# A helical minibinder against a multiubiquitin domain

The binder covered a patch of β-strands and adjoining loops on a multiubiquitin domain-containing protein from Burkholderiales. This surface offered charged side chains, small nonpolar residues and exposed backbone.

Target sequence: MSTQQPSQGAAEHRPPPHPHPVQYEIFVNGKPRKYHHEQISYEDVVRLAFPEGPFDILYTVAFANLHGHDGTLAPGQSTAVHNGMEFRVRKTNRS

Starting sequence of the 94-residue minibinder: DEEEEEAIDDLRFLIFKIYKAYVKVNGSKFIKFLFKKRSSGKFTLEKMLKFLEGFQEEFEKNEDEDDEDDDKRRRRRLIRRLIKKALKLIKKLL

Predicted complex (target, then binder):
């Protein structure tokens, strides 16, 4: 009897389009990254930008899409991934 | 130094926003050259300055009031503001 994972608040259900793995090219602080999920979280982007941390400070995360909306991510937030997506990650303790 | 690298990263992001706004108005072969390097290359401040100054010059030369609508005017003002912001940042670093 498996315990159900709490996944409330997830995006509405969509049928998967294809059985093939998704692969995107995104840019984090100007560096290209391969990404294999349709969603990316604040925490994922921060780890890509600063793989060694620190992880106990707040970062600002901004994103821009060539086609679609620009925005920001706060801790715990995620956004859809698109090819060519640009992320700008800054430490908040710099000013 | 670290402060310079942060400013370069800010500048790259601003240039991408300029490219995005410009492509929505008109495609630009000139701007494609700059973004050709985004997957493996790096920018220098001198290349970025030269690119932005050339782009600003061409952008201002192509002003045409006859067929401009309100949305196009708003986008052009945004582009002009972003270019000014990027040039200010580059000149501060040089």
């Amino acid at each position: 009897m498996s315990t159900q994972q709490p996944s409330q608040g997830a995006a509405e259900h969509r049928p998967p389009p294809h059985p093939h793995p998704v692969q995107y090219e995104i840019f984090v602080n100007g560096k290209p990254r391969k990404y294999h999920h349709e969603q990316i979280s604040y925490e994922d982007v921060v780890r890509l930008a600063f793989p060694e941390g620190p992880f106990d400070i707040l970062y600002t995360v901004a994103f821009a899409n060539l086609h679609g909306h620009d925005g920001t991510l706060a801790p715990g937030q995620s956004t859809a991934v698109h090819n060519g997506m640009e992320f700008r990650v800054r430490k908040t303790n710099r000013s | 130094d670290e402060e310079e690298e942060e400013a370069i990263d800010d500048l790259r992001f601003l240039i991408f926003k300029i490219y995005k706004a410009y492509v929505k108005v008109n495609g630009s072969k000139f701007i494609k050259f700059l973004f050709k390097k985004r997957s493996s290359g790096k920018f220098t401040l001198e290349k970025m300055l030269k690119f932005l100054e050339g782009f600003q010059e061409e952008f201002e030369k192509n002003e045409d009031e006859d067929d401009e609508d309100d949305d196009k005017r708003r986008r052009r003002r945004l582009i002009r503001r972003l270019i000014k912001k990027a040039l200010k940042l580059i000149k501060k670093l040089l």

All structures and binding effects described here were computed, and none was measured.

Binder helix 1 made most of the starting contacts. Its E6 and D10 faced the basic strand carrying target R88 and R90, its F13 and F16 lay around target A64, and its Y19 and K20 reached the loop containing target L66. From helix 2, binder R38 touched target F27 and E86. Each design was built on the best one so far, called the baseline, and compared with it.

## Helix 1 and the basic strand

The first design, E6Q/S28D, was predicted to bind the target far less tightly than the baseline. Binder E6 had formed a salt bridge and a backbone hydrogen bond with target R88 and rested against R94, while binder S28 lay in a loop with no steady contact. Glutamine keeps the shape of glutamate but lacks its charge. The variant could not be placed reliably on the target, however, so neither mutation could be singled out.

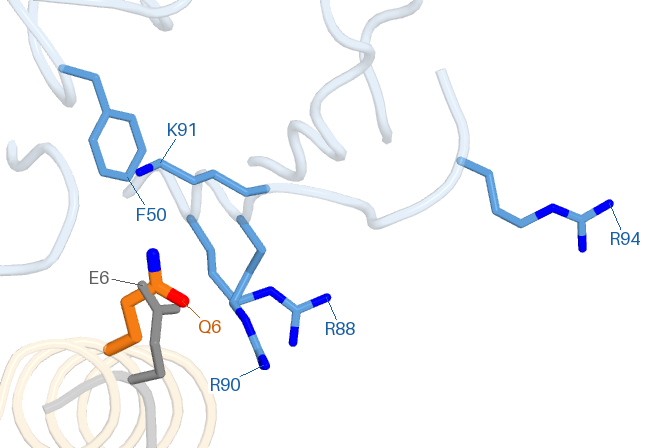
E6Q near target R88, R90, K91 and R94, with the old side chain in gray, the new one in orange and target residues in blue. Each close-up shows one of several predicted models, with close polar atoms joined by dashes; only those that persist from model to model count as bonds in the text.

There was reason to expect that D10W/F16H/R38I made binding much weaker. Binder D10 had paired with target R88 and R90, F16 had packed against target A64, N65, L66 and E86, and R38 had paired with target E86. The mutations removed charges at separate sites and made a nonpolar ring polar. No dependable complex emerged, and any of these changes might have contributed.

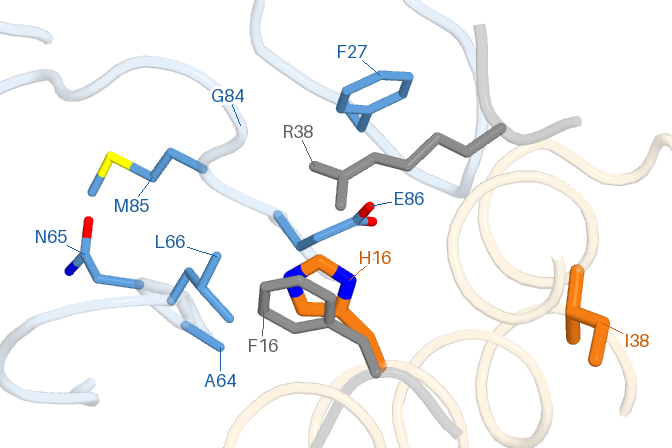
F16H and R38I laid onto the baseline pose, near target F27, A64, L66 and E86.

With D10G/R12T in place, the binder was modelled as holding the target far more loosely, again without a well-defined position. Glycine left nothing to pair with target R88 and R90, and threonine shortened the side chain that had touched target G30. Both residues also form helices less readily than those they replaced, so helix 1 itself may have suffered.

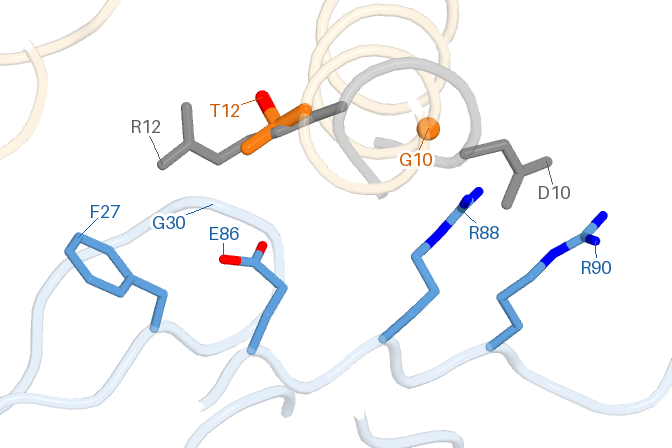
R12T and D10G, with target G30, E86, R88 and R90.

For E6L/D10A/F13M, the computed outcome was much looser binding, with no trustworthy pose. Leucine and alanine stripped away the acids that had faced target R88. Methionine replaced the ring of binder F13, which had spread across target A62, F63, A64, E86 and R88. All three new residues favor helices, so lost charge pairing and packing seemed likelier explanations than a weakened helix.

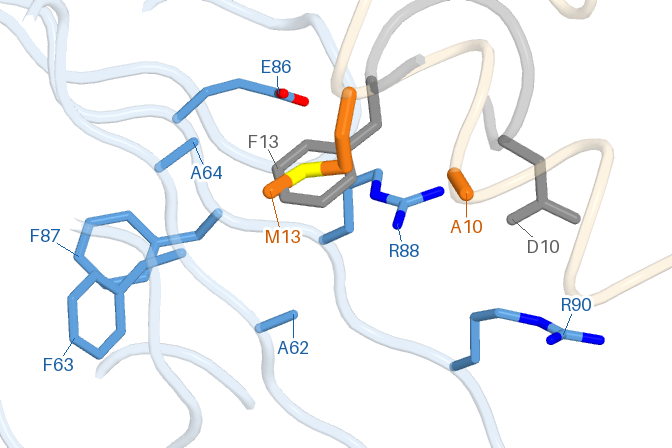
F13M and D10A, with target A62, A64, E86, R88 and R90.

Given E3Y/D9E/R12M, predicted binding dropped. The longer binder E9 still touched target N29 and R88 and gained a salt bridge to R88, but binder E6 lost its own bridge to that arginine. The acids may have competed for one partner. Binder M12 lost the contact with target G30, and Y3 found no partner where E3 had grazed target R94. The starting design remained the baseline.

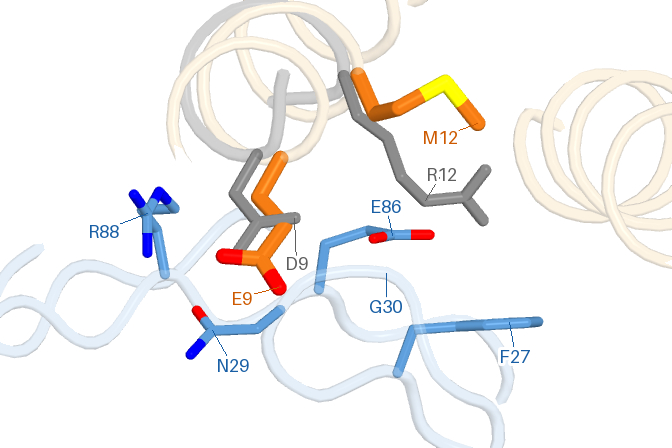
D9E and R12M, with target N29, G30 and R88.

The E6Q/D9N/S40R variant was expected to bind more tightly, and it became the baseline. Binder Q6 left target R88, packed against R90 and hydrogen-bonded to the backbone of K91. Binder N9 kept only the contact with target N29, and position 40 in helix 2 still had no steady partner. Neutral amides may have eased the crowding of acids around target R88 while D10 preserved the charge pairing. E6Q had also appeared in the first design, so its effect evidently could not be judged apart from its companions.

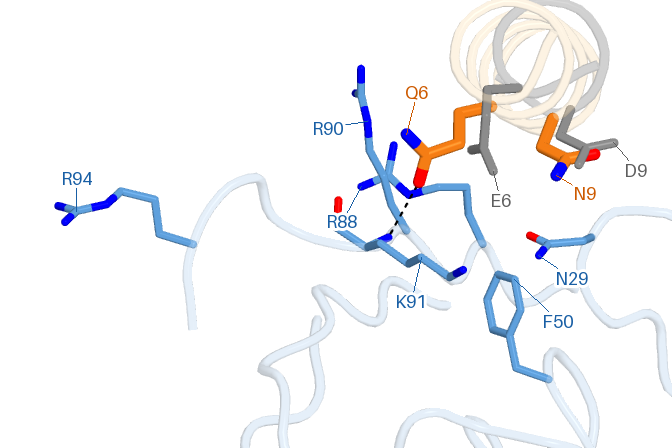
E6Q and D9N, with target N29, R88, R90 and K91.

D10K/K17H was predicted to make binding far weaker, and it gave no reliable arrangement of the two proteins. Lysine put a positive charge where binder D10 had paired with target R88 and R90, probably turning attraction into repulsion. Binder K17 had only brushed target D70, making its replacement the less likely cause.

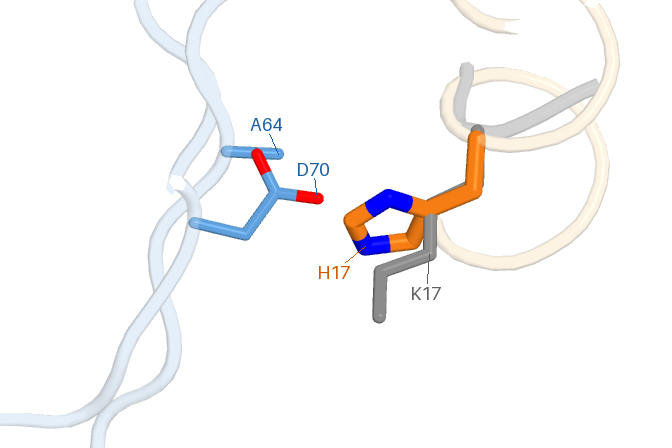
K17H laid onto the baseline pose, with target A64 and D70.

Once Q6K/R12E/F13I was introduced, the binder was predicted to attach far more loosely, in no settled orientation. Binder K6 brought positive charge toward target R90 and K91, and E12 reversed a charge that had barely reached target N29 and G30. The branched isoleucine probably could not cover the stretches from target A62 to A64 and E86 to R88 as the flat ring of binder F13 had.

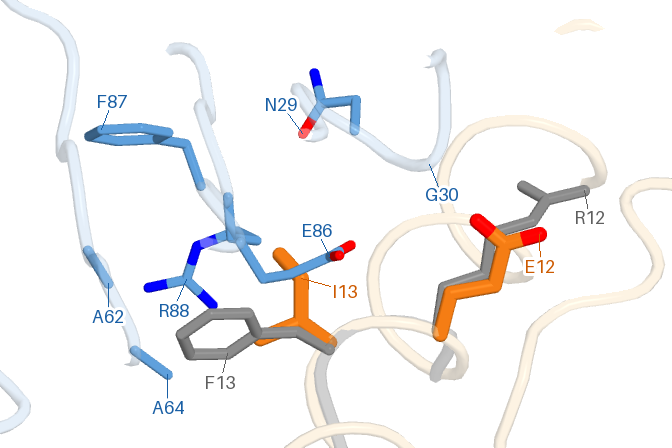
F13I and R12E laid onto the baseline pose, with target N29, G30, A62, A64, F87 and R88.

## Helix 2 and the interface margins

For E4R/S39R/I83L, the predicted outcome was tighter binding, and all three mutations were carried forward. Binder S39 had made no steady contact, whereas R39 packed on target F27, hydrogen-bonded to the backbone of G84 and formed a salt bridge with E86, which binder R38 gave up. Arginine probably suited this site because its long side chain could lie against a ring while its charged tip reached oxygen atoms. Binder positions 4 and 83 stayed out of contact, so S39R was the most plausible contributor, although it was not tested alone.

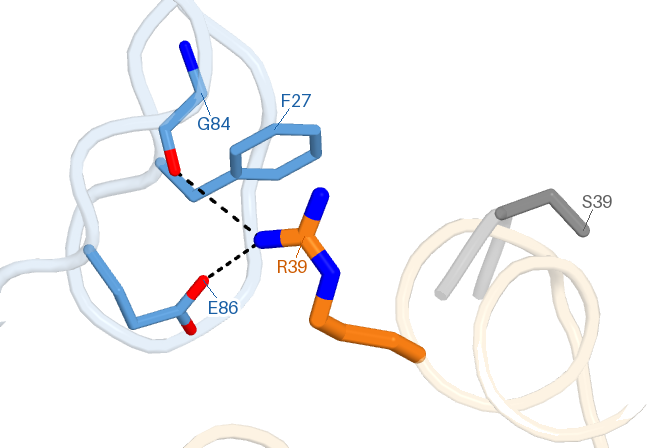
S39R beside target F27, G84 and E86, with the old binder laid onto the new pose.

With K32A/D67E/D69T, modelled binding fell. Binder position 32 in helix 2 and loop positions 67 and 69 had no steady target contact before or after. Binder R39 nevertheless lost its hydrogen bond to target G84. A small shift of helix 2 was possible, but the contacts did not reveal a cause.

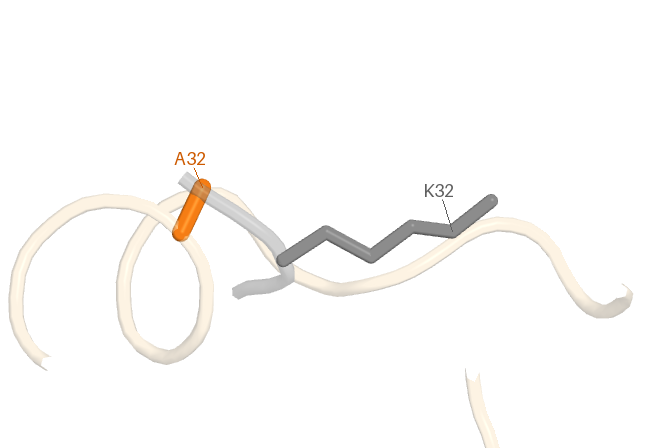
K32A, with no target residue close enough to be drawn.

The K42V/D66V variant was also expected to bind less tightly than the baseline. Both mutations replaced charged binder loop residues with valine, and neither position engaged the target. The bond from binder R39 to target G84 again disappeared, suggesting that it was sensitive to changes outside the interface.

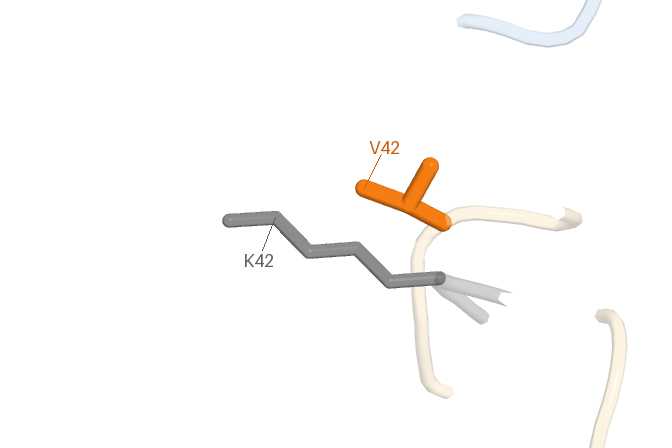
K42V, with no target residue near enough to appear.

## The helix 1 face and its flanking contacts

There were grounds to expect much weaker binding from D10N/F16L/R39M, which yielded no credible pose. Asparagine kept the size of binder D10 without the charge that complemented target R88 and R90. Leucine offered less surface than F16 to target A64 and L66, and methionine could not reproduce the polar bonds of R39 to target G84 and E86. Even these roughly size-matched replacements were poorly tolerated together.

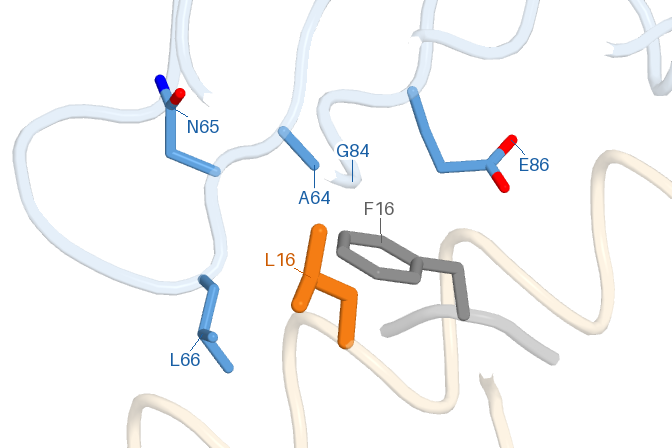
F16L, with target A64, N65, L66 and E86.

After N9A/K72M, the binder was computed to hold the target more tightly, and this design became the baseline. Binder A9 touched target N29 as asparagine had, while position 72 in helix 4 remained out of contact. Binder Q6 moved its backbone hydrogen bond from target K91 to V89. Alanine is small and favors helices, so it may have helped helix 1 settle against the strand, though a contribution from M72 could not be excluded.

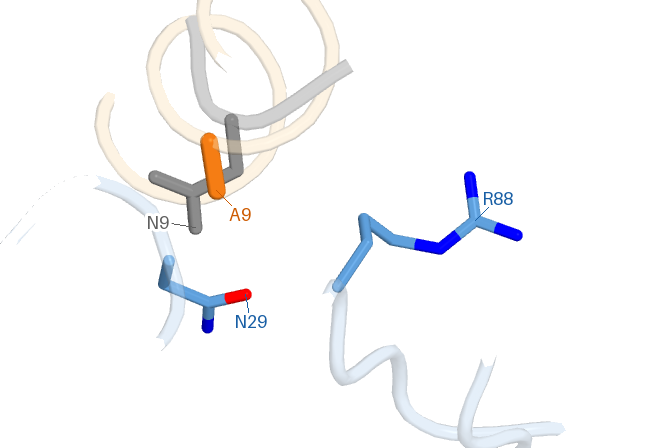
N9A, with target N29 and R88.

For E2I/D10Y/R39H, the prediction was far looser binding, with no dependable placement. Binder E2 had paired with target K91, D10 with R88 and R90, and R39 with E86. Isoleucine, tyrosine and the largely neutral histidine were ill suited to replace those salt bridges, and their separate effects could not be resolved.

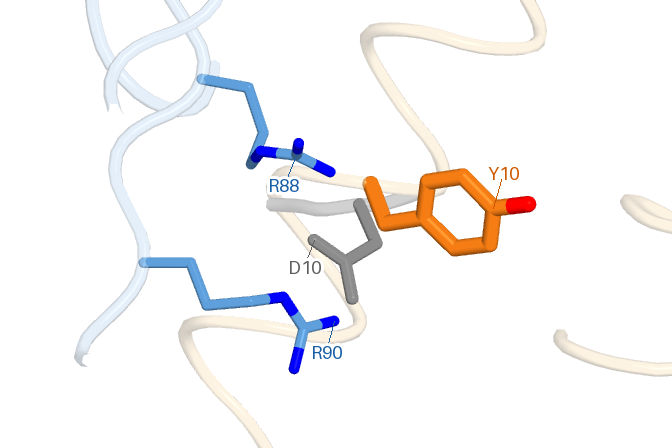
D10Y laid onto the baseline pose, with target R88 and R90.

Given A9N/F51M, expected binding declined. Binder N9 still touched target N29, and position 51 in helix 3 stayed out of contact. Binder Q6 switched back from target V89 to K91, F13 lost target F87, and R39 lost its bond to G84. A new hydrogen bond from binder R12 to the backbone of target N29 and renewed packing of R38 on F27 apparently did not compensate. The reversal supported alanine at position 9, although F51M might have altered the binder's own packing.

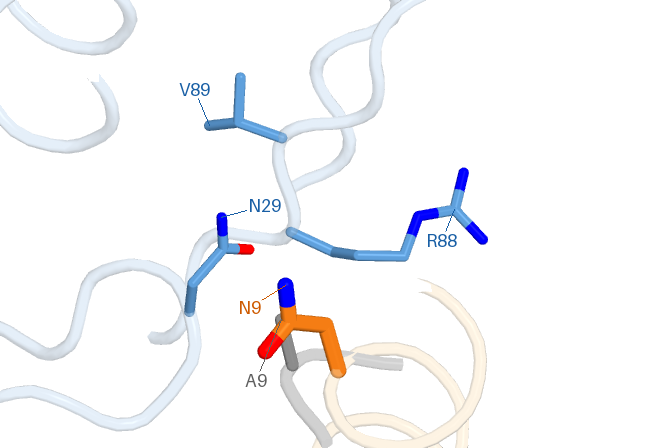
A9N, with target N29, R88 and V89.

The E2K/F16Y/K24R variant was predicted to bind much less tightly than the baseline. Binder Y16 kept the contacts of phenylalanine and added a hydrogen bond to the backbone of target L66. Binder K2 lost the salt bridge to target K91, and R24 lost a faint contact with L66. Charge reversal beside K91 was a plausible cause, but the tyrosine hydroxyl might also have cost more to remove from water than its bond repaid.

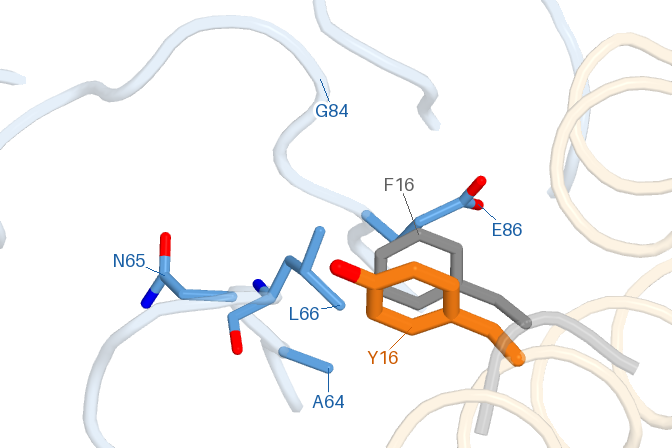
F16Y, with target A64, N65, L66 and E86.

## The complete interface

The best design was the one produced by N9A/K72M. It differed from the start by E4R/E6Q/D9A/S39R/S40R/K72M/I83L and was predicted to bind far better, with a confidently modelled interface. In this complex, binder R40 also formed a salt bridge with target E25, and V23 touched target L66.

Final sequence: DEEREQAIADLRFLIFKIYKAYVKVNGSKFIKFLFKKRRRGKFTLEKMLKFLEGFQEEFEKNEDEDDEDDDMRRRRRLIRRLLKKALKLIKKLL

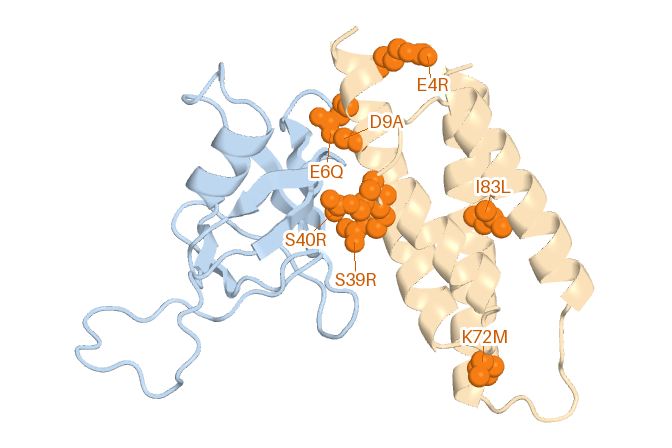
The whole final complex, with the target in pale blue, the binder in pale orange and side chains that differ from the start as orange spheres.

The predictions favored acids at binder positions 2 and 10, facing target K91 and the R88/R90 pair, with a neutral glutamine at 6 and a small alanine at 9. They favored phenylalanines at 13 and 16 over the surface around target A64, and arginine at 39 against target F27, G84 and E86. Binder Y19 and K20 held the L66 loop but were never varied.

Every design that replaced D10, F13 or F16 had much weaker predicted binding, though always alongside other mutations. The predictions therefore argued against disturbing these residues, against placing positive charge opposite the target's basic strand, and against assuming that positions outside the interface could be changed freely.